# Nanobody variants against a staphylococcal GA-like domain-containing protein

The target was a GA-like domain-containing protein from Staphylococcus.

Target sequence: VTSPEVNDQDANGVLDTEQLSKAEQAIEAVEQAKSAVDNKLTEITSDGLVNPSEKAELDQLIEALETAKADALTKLNNVPNGTTGKAELQKRLDQIGTVTAPEVNDQD

Starting nanobody, numbered sequentially along the chain: QLQLVESGGGLVQAGGSLRLSCTASGSMSFMGWFRQGPGKEREFVAVINWRNGNTFYVDSVKGRFTISRDNAKNTLYLQMNSLKSEDTAVYYCAALEDLRPDDAYWGKGTRVTVSS

Modelled complex:
Amino acid sequence: VTSPEVNDQDANGVLDTEQLSKAEQAIEAVEQAKSAVDNKLTEITSDGLVNPSEKAELDQLIEALETAKADALTKLNNVPNGTTGKAELQKRLDQIGTVTAPEVNDQD
Amino acid sequence: QLQLVESGGGLVQAGGSLRLSCTASGSMSFMGWFRQGPGKEREFVAVINWRNGNTFYVDSVKGRFTISRDNAKNTLYLQMNSLKSEDTAVYYCAALEDLRPDDAYWGKGTRVTVSS
Repeated sequence: VTSPEVNDQDANGVLDTEQLSKAEQAIEAVEQAKSAVDNKLTEITSDGLVNPSEKAELDQLIEALETAKADALTKLNNVPNGTTGKAELQKRLDQIGTVTAPEVNDQD
Repeated sequence: QLQLVESGGGLVQAGGSLRLSCTASGSMSFMGWFRQGPGKEREFVAVINWRNGNTFYVDSVKGRFTISRDNAKNTLYLQMNSLKSEDTAVYYCAALEDLRPDDAYWGKGTRVTVSS
């Protein structure tokens, strides 16, 4: 069996597939944003000291993560309940942890 | 211990408008509205980033509902226009630390009934 064509008359199934794909892409963006935050956090806290510039860079990445999470929540909630795969995407989104930015403690 | 109190629910005819309010004893990074219709699971409606004001909506309400805030009063609003019978639900105010409904603080809800 070859790949099905996009022009199938299964319009509802095509719509659900598109919404599911958009939600998955949004969740992938959350995962990428979280990785960027975790990497930056590890980098700037490796010696136990956080200066104001490092804090600002981290805060920007955290804001990007927050934006990506809100977009993913929106896209996932556009997917009809009962759609195959929705529950797994919800689980992926829920497994992405929170981040609390460290306090500035730089030394002069 | 964050407390959320909704108000503004009521009976309204299809095509009508209603404004919900939620007074909070504090704030979190995201605050928003969810709803639960008869026999349905609670579903996301809208959320606002409390710091920068960015808003996010489920597609079914885009263009009809507007979420907004008054930071000085710690009050969240939902302006609902062009109401449809499928908007009938108990509307819950939520405060979300990491945008997880399972970790949210919830109000007790306010009922909106849209009649045709």

All structures and binding effects were computed, and none was measured in an experiment.

(1) R100Y, in the binder's CDR3, was predicted to be very harmful compared with the starting design. R100 had donated hydrogen bonds to the backbone of target D94 and I96, where a helix gives way to a loop. The variant could not be placed reliably, perhaps because a rigid ring cannot reach those carbonyls as a long, flexible side chain can.

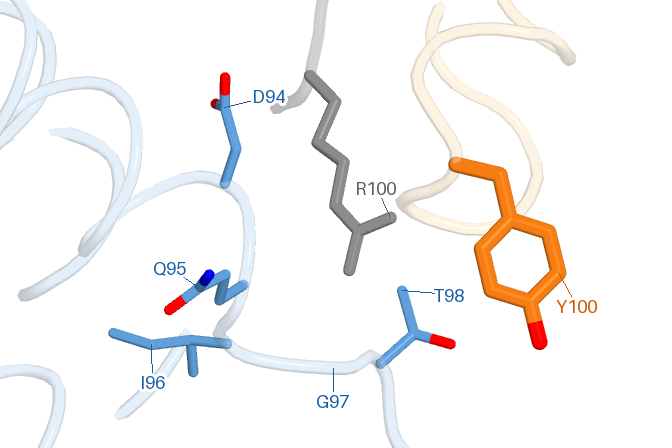
R100Y overlaid on the earlier pose near target D94 to T98, with the old side chain gray, the new one orange and target residues blue. In every panel, a dashed line is a polar contact in that particular model; the description keeps to bonds found in a majority of the models.

(2) R100G also gave a far poorer predicted binder than the start. Glycine removed the side chain that had bonded to the target backbone, and no dependable binding mode emerged. With both a bulky and a minimal replacement faring badly, loss of the hydrogen bonds was a likelier cause than crowding alone.

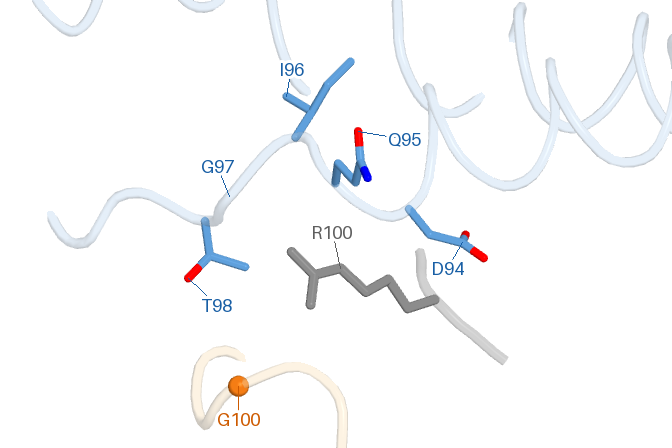
R100G overlaid on the earlier pose, with target D94, Q95, I96, G97 and T98.

(3) The predicted effect of R51K, in CDR2, was strongly negative. R51 had formed a salt bridge with E66 on a target helix, and the variant's placement was uncertain. Lysine kept the charge, so arginine's reach or its broad guanidinium group may have mattered in this background.

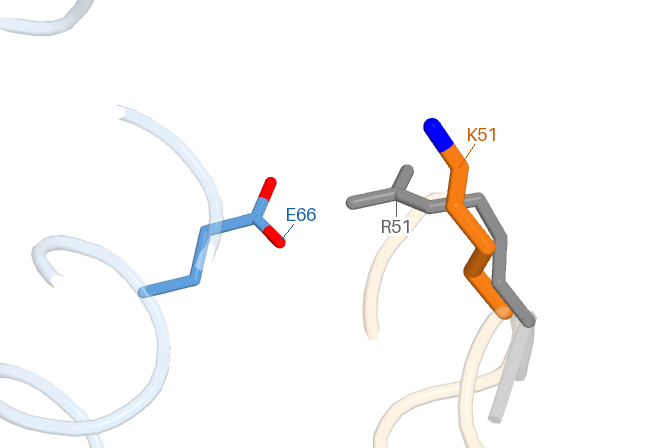
R51K superimposed on the earlier pose beside target E66.

(4) F30Y, in CDR1, was predicted to destabilize the complex severely. F30 had rested against target E66 and A70, whereas the variant had no convincing docked arrangement. The added hydroxyl plausibly lacked either room or a polar partner against the helix. The starting design remained the current lead.

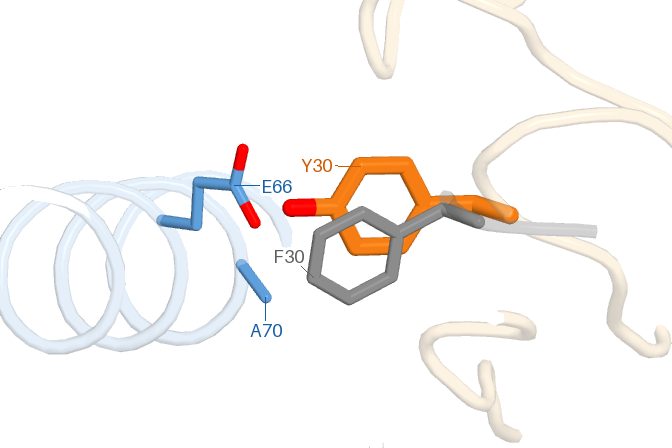
F30Y beside target E66 and A70.

(5) N49H, at the start of CDR2, produced a far better predicted binder and became the current lead. N49 had only grazed target E66, but histidine lay against it and formed a hydrogen bond. Binder F56 also gained contact with target D71. The larger polar ring appeared to span a gap that asparagine had left open.

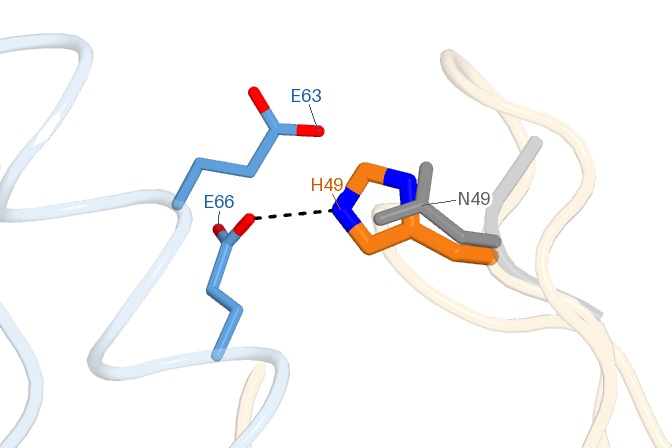
N49H with target E63 and E66.

(6) Together, F30L, R51T and F56N were predicted to be very harmful relative to the current lead. F30 had contacted target E66 and A70, while F56, on the strand leaving CDR2, had covered target T67, A70 and D71. R51 had no consistent partner in this background. The variant's pose was unreliable, and although losing the aromatic surfaces was a reasonable explanation, no single mutation could be blamed.

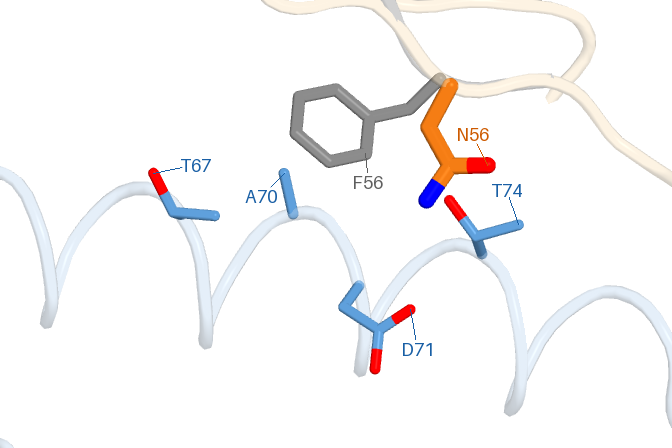
F56N overlaid on the earlier pose, with target T67, A70, D71 and T74.

(7) N52Y, in CDR2, had a large negative predicted effect. N52 had sat against target E63 and hydrogen-bonded to it, and with tyrosine no trustworthy complex was obtained. A compact amide suits a nearby carboxylate, and the ring may have been too large for that spacing.

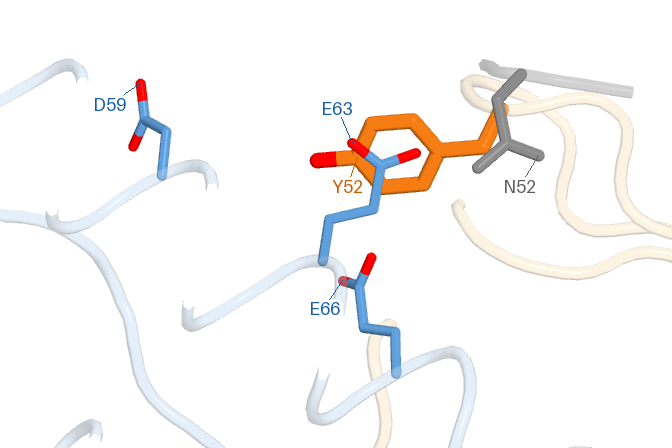
N52Y superimposed on the earlier pose near target D59, E63 and E66.

(8) The variant combining F30Y, F56Y and L99F was a much poorer predicted binder. The original side chains had converged on target A70, with L99 of CDR3 also meeting target K69 and L73. Each mutation added bulk around this small alanine, which may have overfilled the patch, but the new geometry was too uncertain to tell. F30Y had been predicted to be very harmful alone, so little could be concluded about its companions.

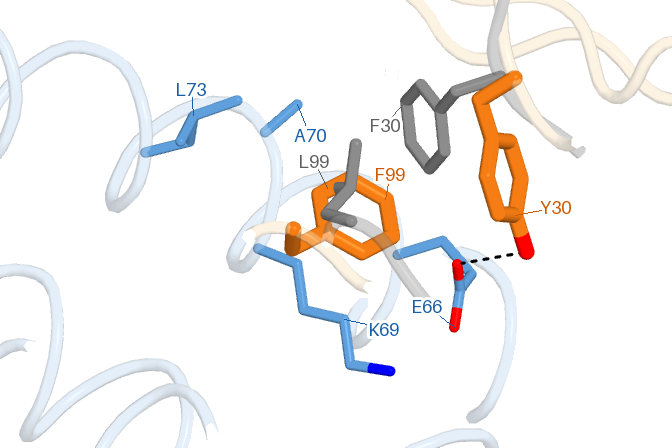
L99F and F30Y with target E66, K69, A70 and L73.

(9) S29K, in CDR1, was predicted to stabilize the complex, and it joined N49H in the current lead. Serine had scarcely reached target E66. Lysine lay along it, formed a salt bridge, and hydrogen-bonded to target T98 and the backbone of target V99, linking helix and loop. Binder D98 also gained hydrogen bonds to target K69 and T98. These additions apparently outweighed a new approach between the positive charges of binder R100 and target K69.

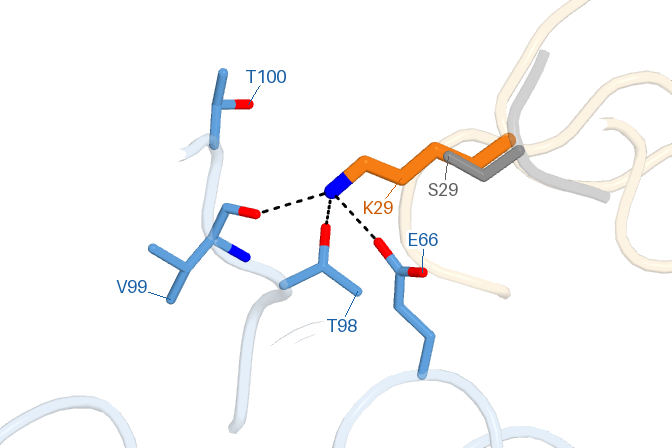
S29K with target E66, T98, V99 and T100.

(10) H49L was predicted to be harmless but offered no clear gain, so the current lead kept histidine. Leucine gave up the hydrogen bond to target E66 while packing against E66 and T67. Binder R51 regained its salt bridge to E66 and touched target E63. Meanwhile, binder D98 traded hydrogen bonds to target K69 and T98 for a salt bridge with K69, and binder F30 lost contact with target A70. The gains and losses seemed to cancel.

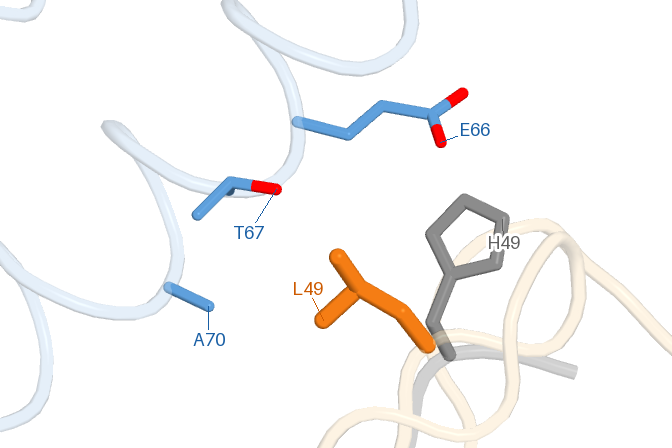
H49L beside target E66, T67 and A70.

(11) Combining F30L, N52Q and D98T was predicted to destabilize the complex greatly. In the current lead, F30 had lain against target E66 and A70, N52 had only brushed target E63, and D98 in CDR3 had hydrogen-bonded to target K69 and T98. The variant could not be positioned with confidence. Reduced packing or a disturbed CDR3 network could have been responsible, but the mutations were not tested separately.

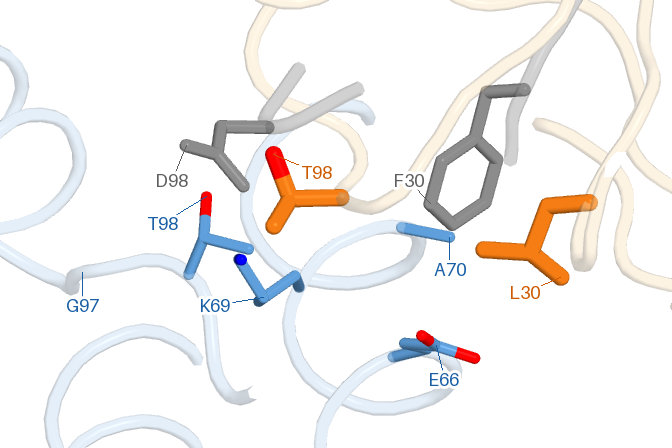
Binder mutations D98T and F30L with target E66, K69, A70, G97 and T98.

(12) F56K made a far poorer predicted binder. The phenyl ring had spread across target T67, A70 and D71, and its replacement left the binding mode unresolved. Although lysine could in principle pair with D71, this patch seemed to need a broad nonpolar face more than a complementary charge.

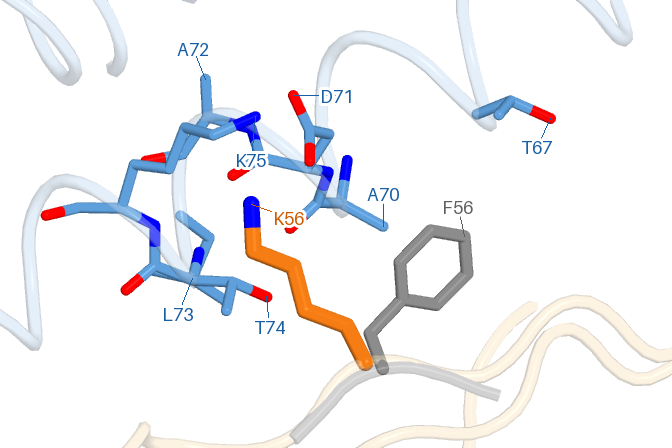
F56K overlaid on the earlier pose, with target T67 and A70 to K75.

(13) The joint predicted effect of K29R, H49L and N54K was positive, and all three were carried into the current lead. R29 kept the lysine's interactions, adding packing against target T98 and a hydrogen bond to target T100. L49 again exchanged a hydrogen bond for wider packing, and K54 in CDR2 settled against target T67, which asparagine had hardly reached. Binder R51 re-engaged target E63 and E66, while F30 swapped target A70 for T98. Since H49L alone had been neutral, the gain probably came from one of the other mutations or from the combination.

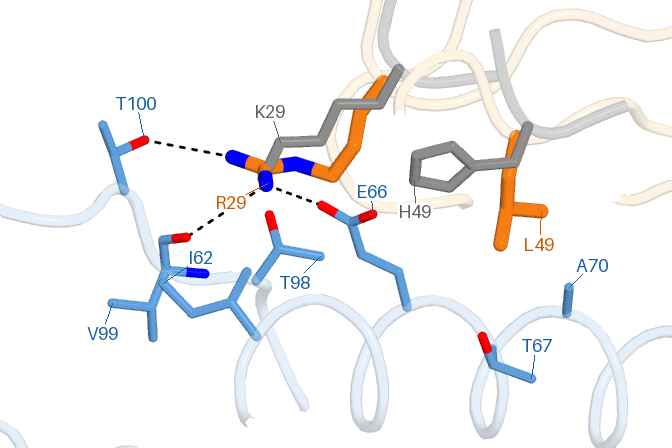
K29R and H49L with target I62, E66, T67, A70 and T98 to T100.

(14) R100K left predicted binding essentially unchanged and was not adopted. Like arginine in the current lead, lysine leaned on target D94 and hydrogen-bonded to its backbone. Binder F56 and V58 lost contact with target T67 and N78, respectively, at no evident cost. Set beside tyrosine and glycine, which were tried in the starting background, this suggested that a long, positively charged donor was what the position needed.

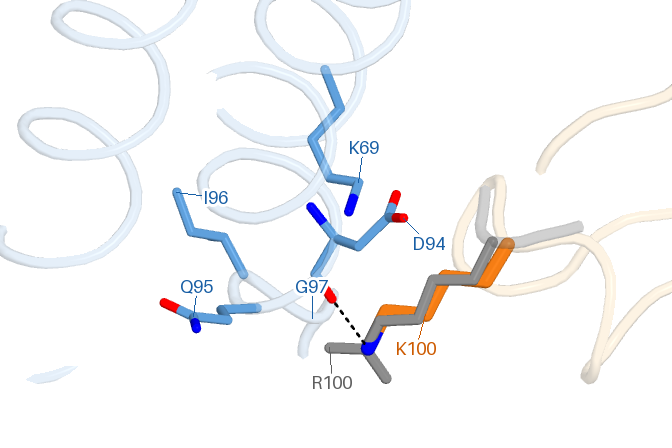
R100K with target K69 and D94 to G97.

(15) R29F was predicted to be harmful, and arginine stayed. Phenylalanine only skimmed target E66, losing the salt bridge and the hydrogen bonds to target T98, V99 and T100. Binder F30 also lost its contact with T98, and binder E97 and D98 lost backbone hydrogen bonds to the target. Bulk apparently could not replace charge and hydrogen bonding at this polar site.

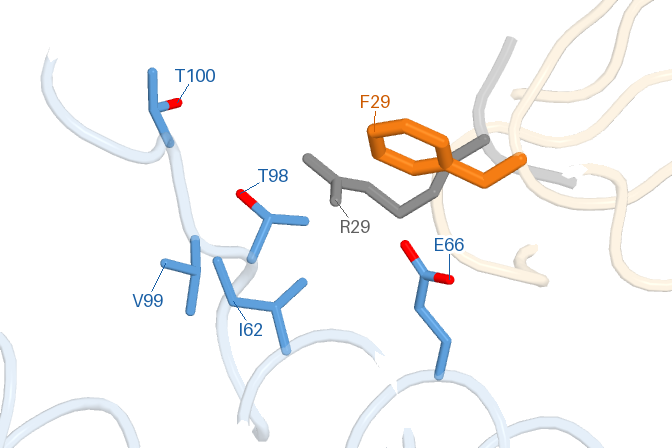
R29F with target I62, E66, T98, V99 and T100.

(16) L99N gave a poorer predicted binder than the current lead. Leucine had fitted against target K69, A70 and L73. Asparagine still touched K69 and L73 and added a hydrogen bond to the K69 backbone, but it lost A70, and binder R29 let go of target T98 and V99. The new bond seemed a poor exchange for nonpolar packing and the loop contacts.

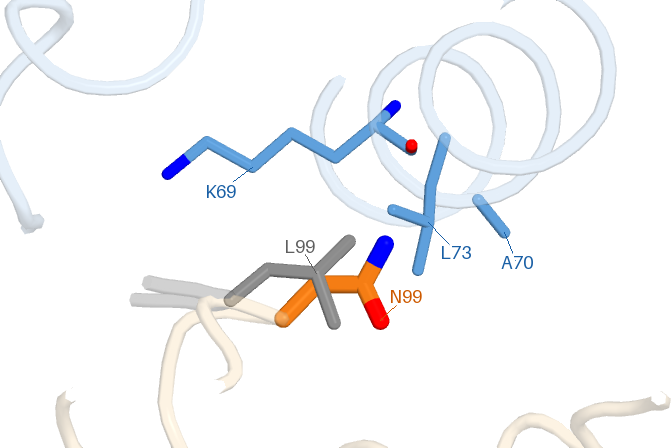
L99N beside target K69, A70 and L73.

The best design was variant 13, which differed from the start by S29R, N49L and N54K. It was a far better predicted binder than the starting nanobody, with a confidently modelled interface.

Final sequence: QLQLVESGGGLVQAGGSLRLSCTASGSMRFMGWFRQGPGKEREFVAVILWRNGKTFYVDSVKGRFTISRDNAKNTLYLQMNSLKSEDTAVYYCAALEDLRPDDAYWGKGTRVTVSS

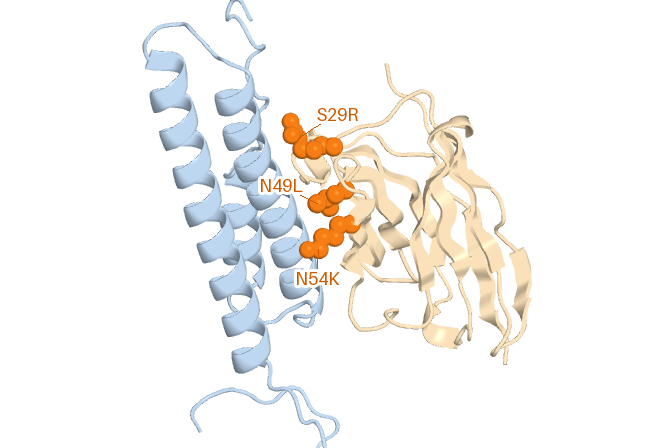
The whole final complex, with the target pale blue, the binder pale orange and the side chains that differ from the start as orange spheres.

Overall, the predictions favored a binder that covered the target helix around A70 with nonpolar side chains and surrounded target E66 with packing and positive charge. The nonpolar part came from binder F30, F56 and L99. Near E66, binder position 29 favored lysine or arginine, long enough to reach the target's T98 loop as well, and position 51 favored arginine. Position 49 accepted histidine or leucine, suggesting that filling the space mattered more than a particular hydrogen bond. Position 100 accepted arginine or lysine as a donor to the backbone of target D94.

In the final model, binder N52 bonded to target E63 and was preferred to tyrosine in an earlier background. Binder K54, E97 and D98 added further contacts, and framework residues F44, V58 and D59 met the target helix between L73 and N78, but none of these six was tested alone. The predictions argued against tyrosine at 30, 52 or 100, glycine at 100, lysine at 51 or 56, phenylalanine at 29 and asparagine at 99. Even conservative mutations carried a large predicted cost at 30 and 51.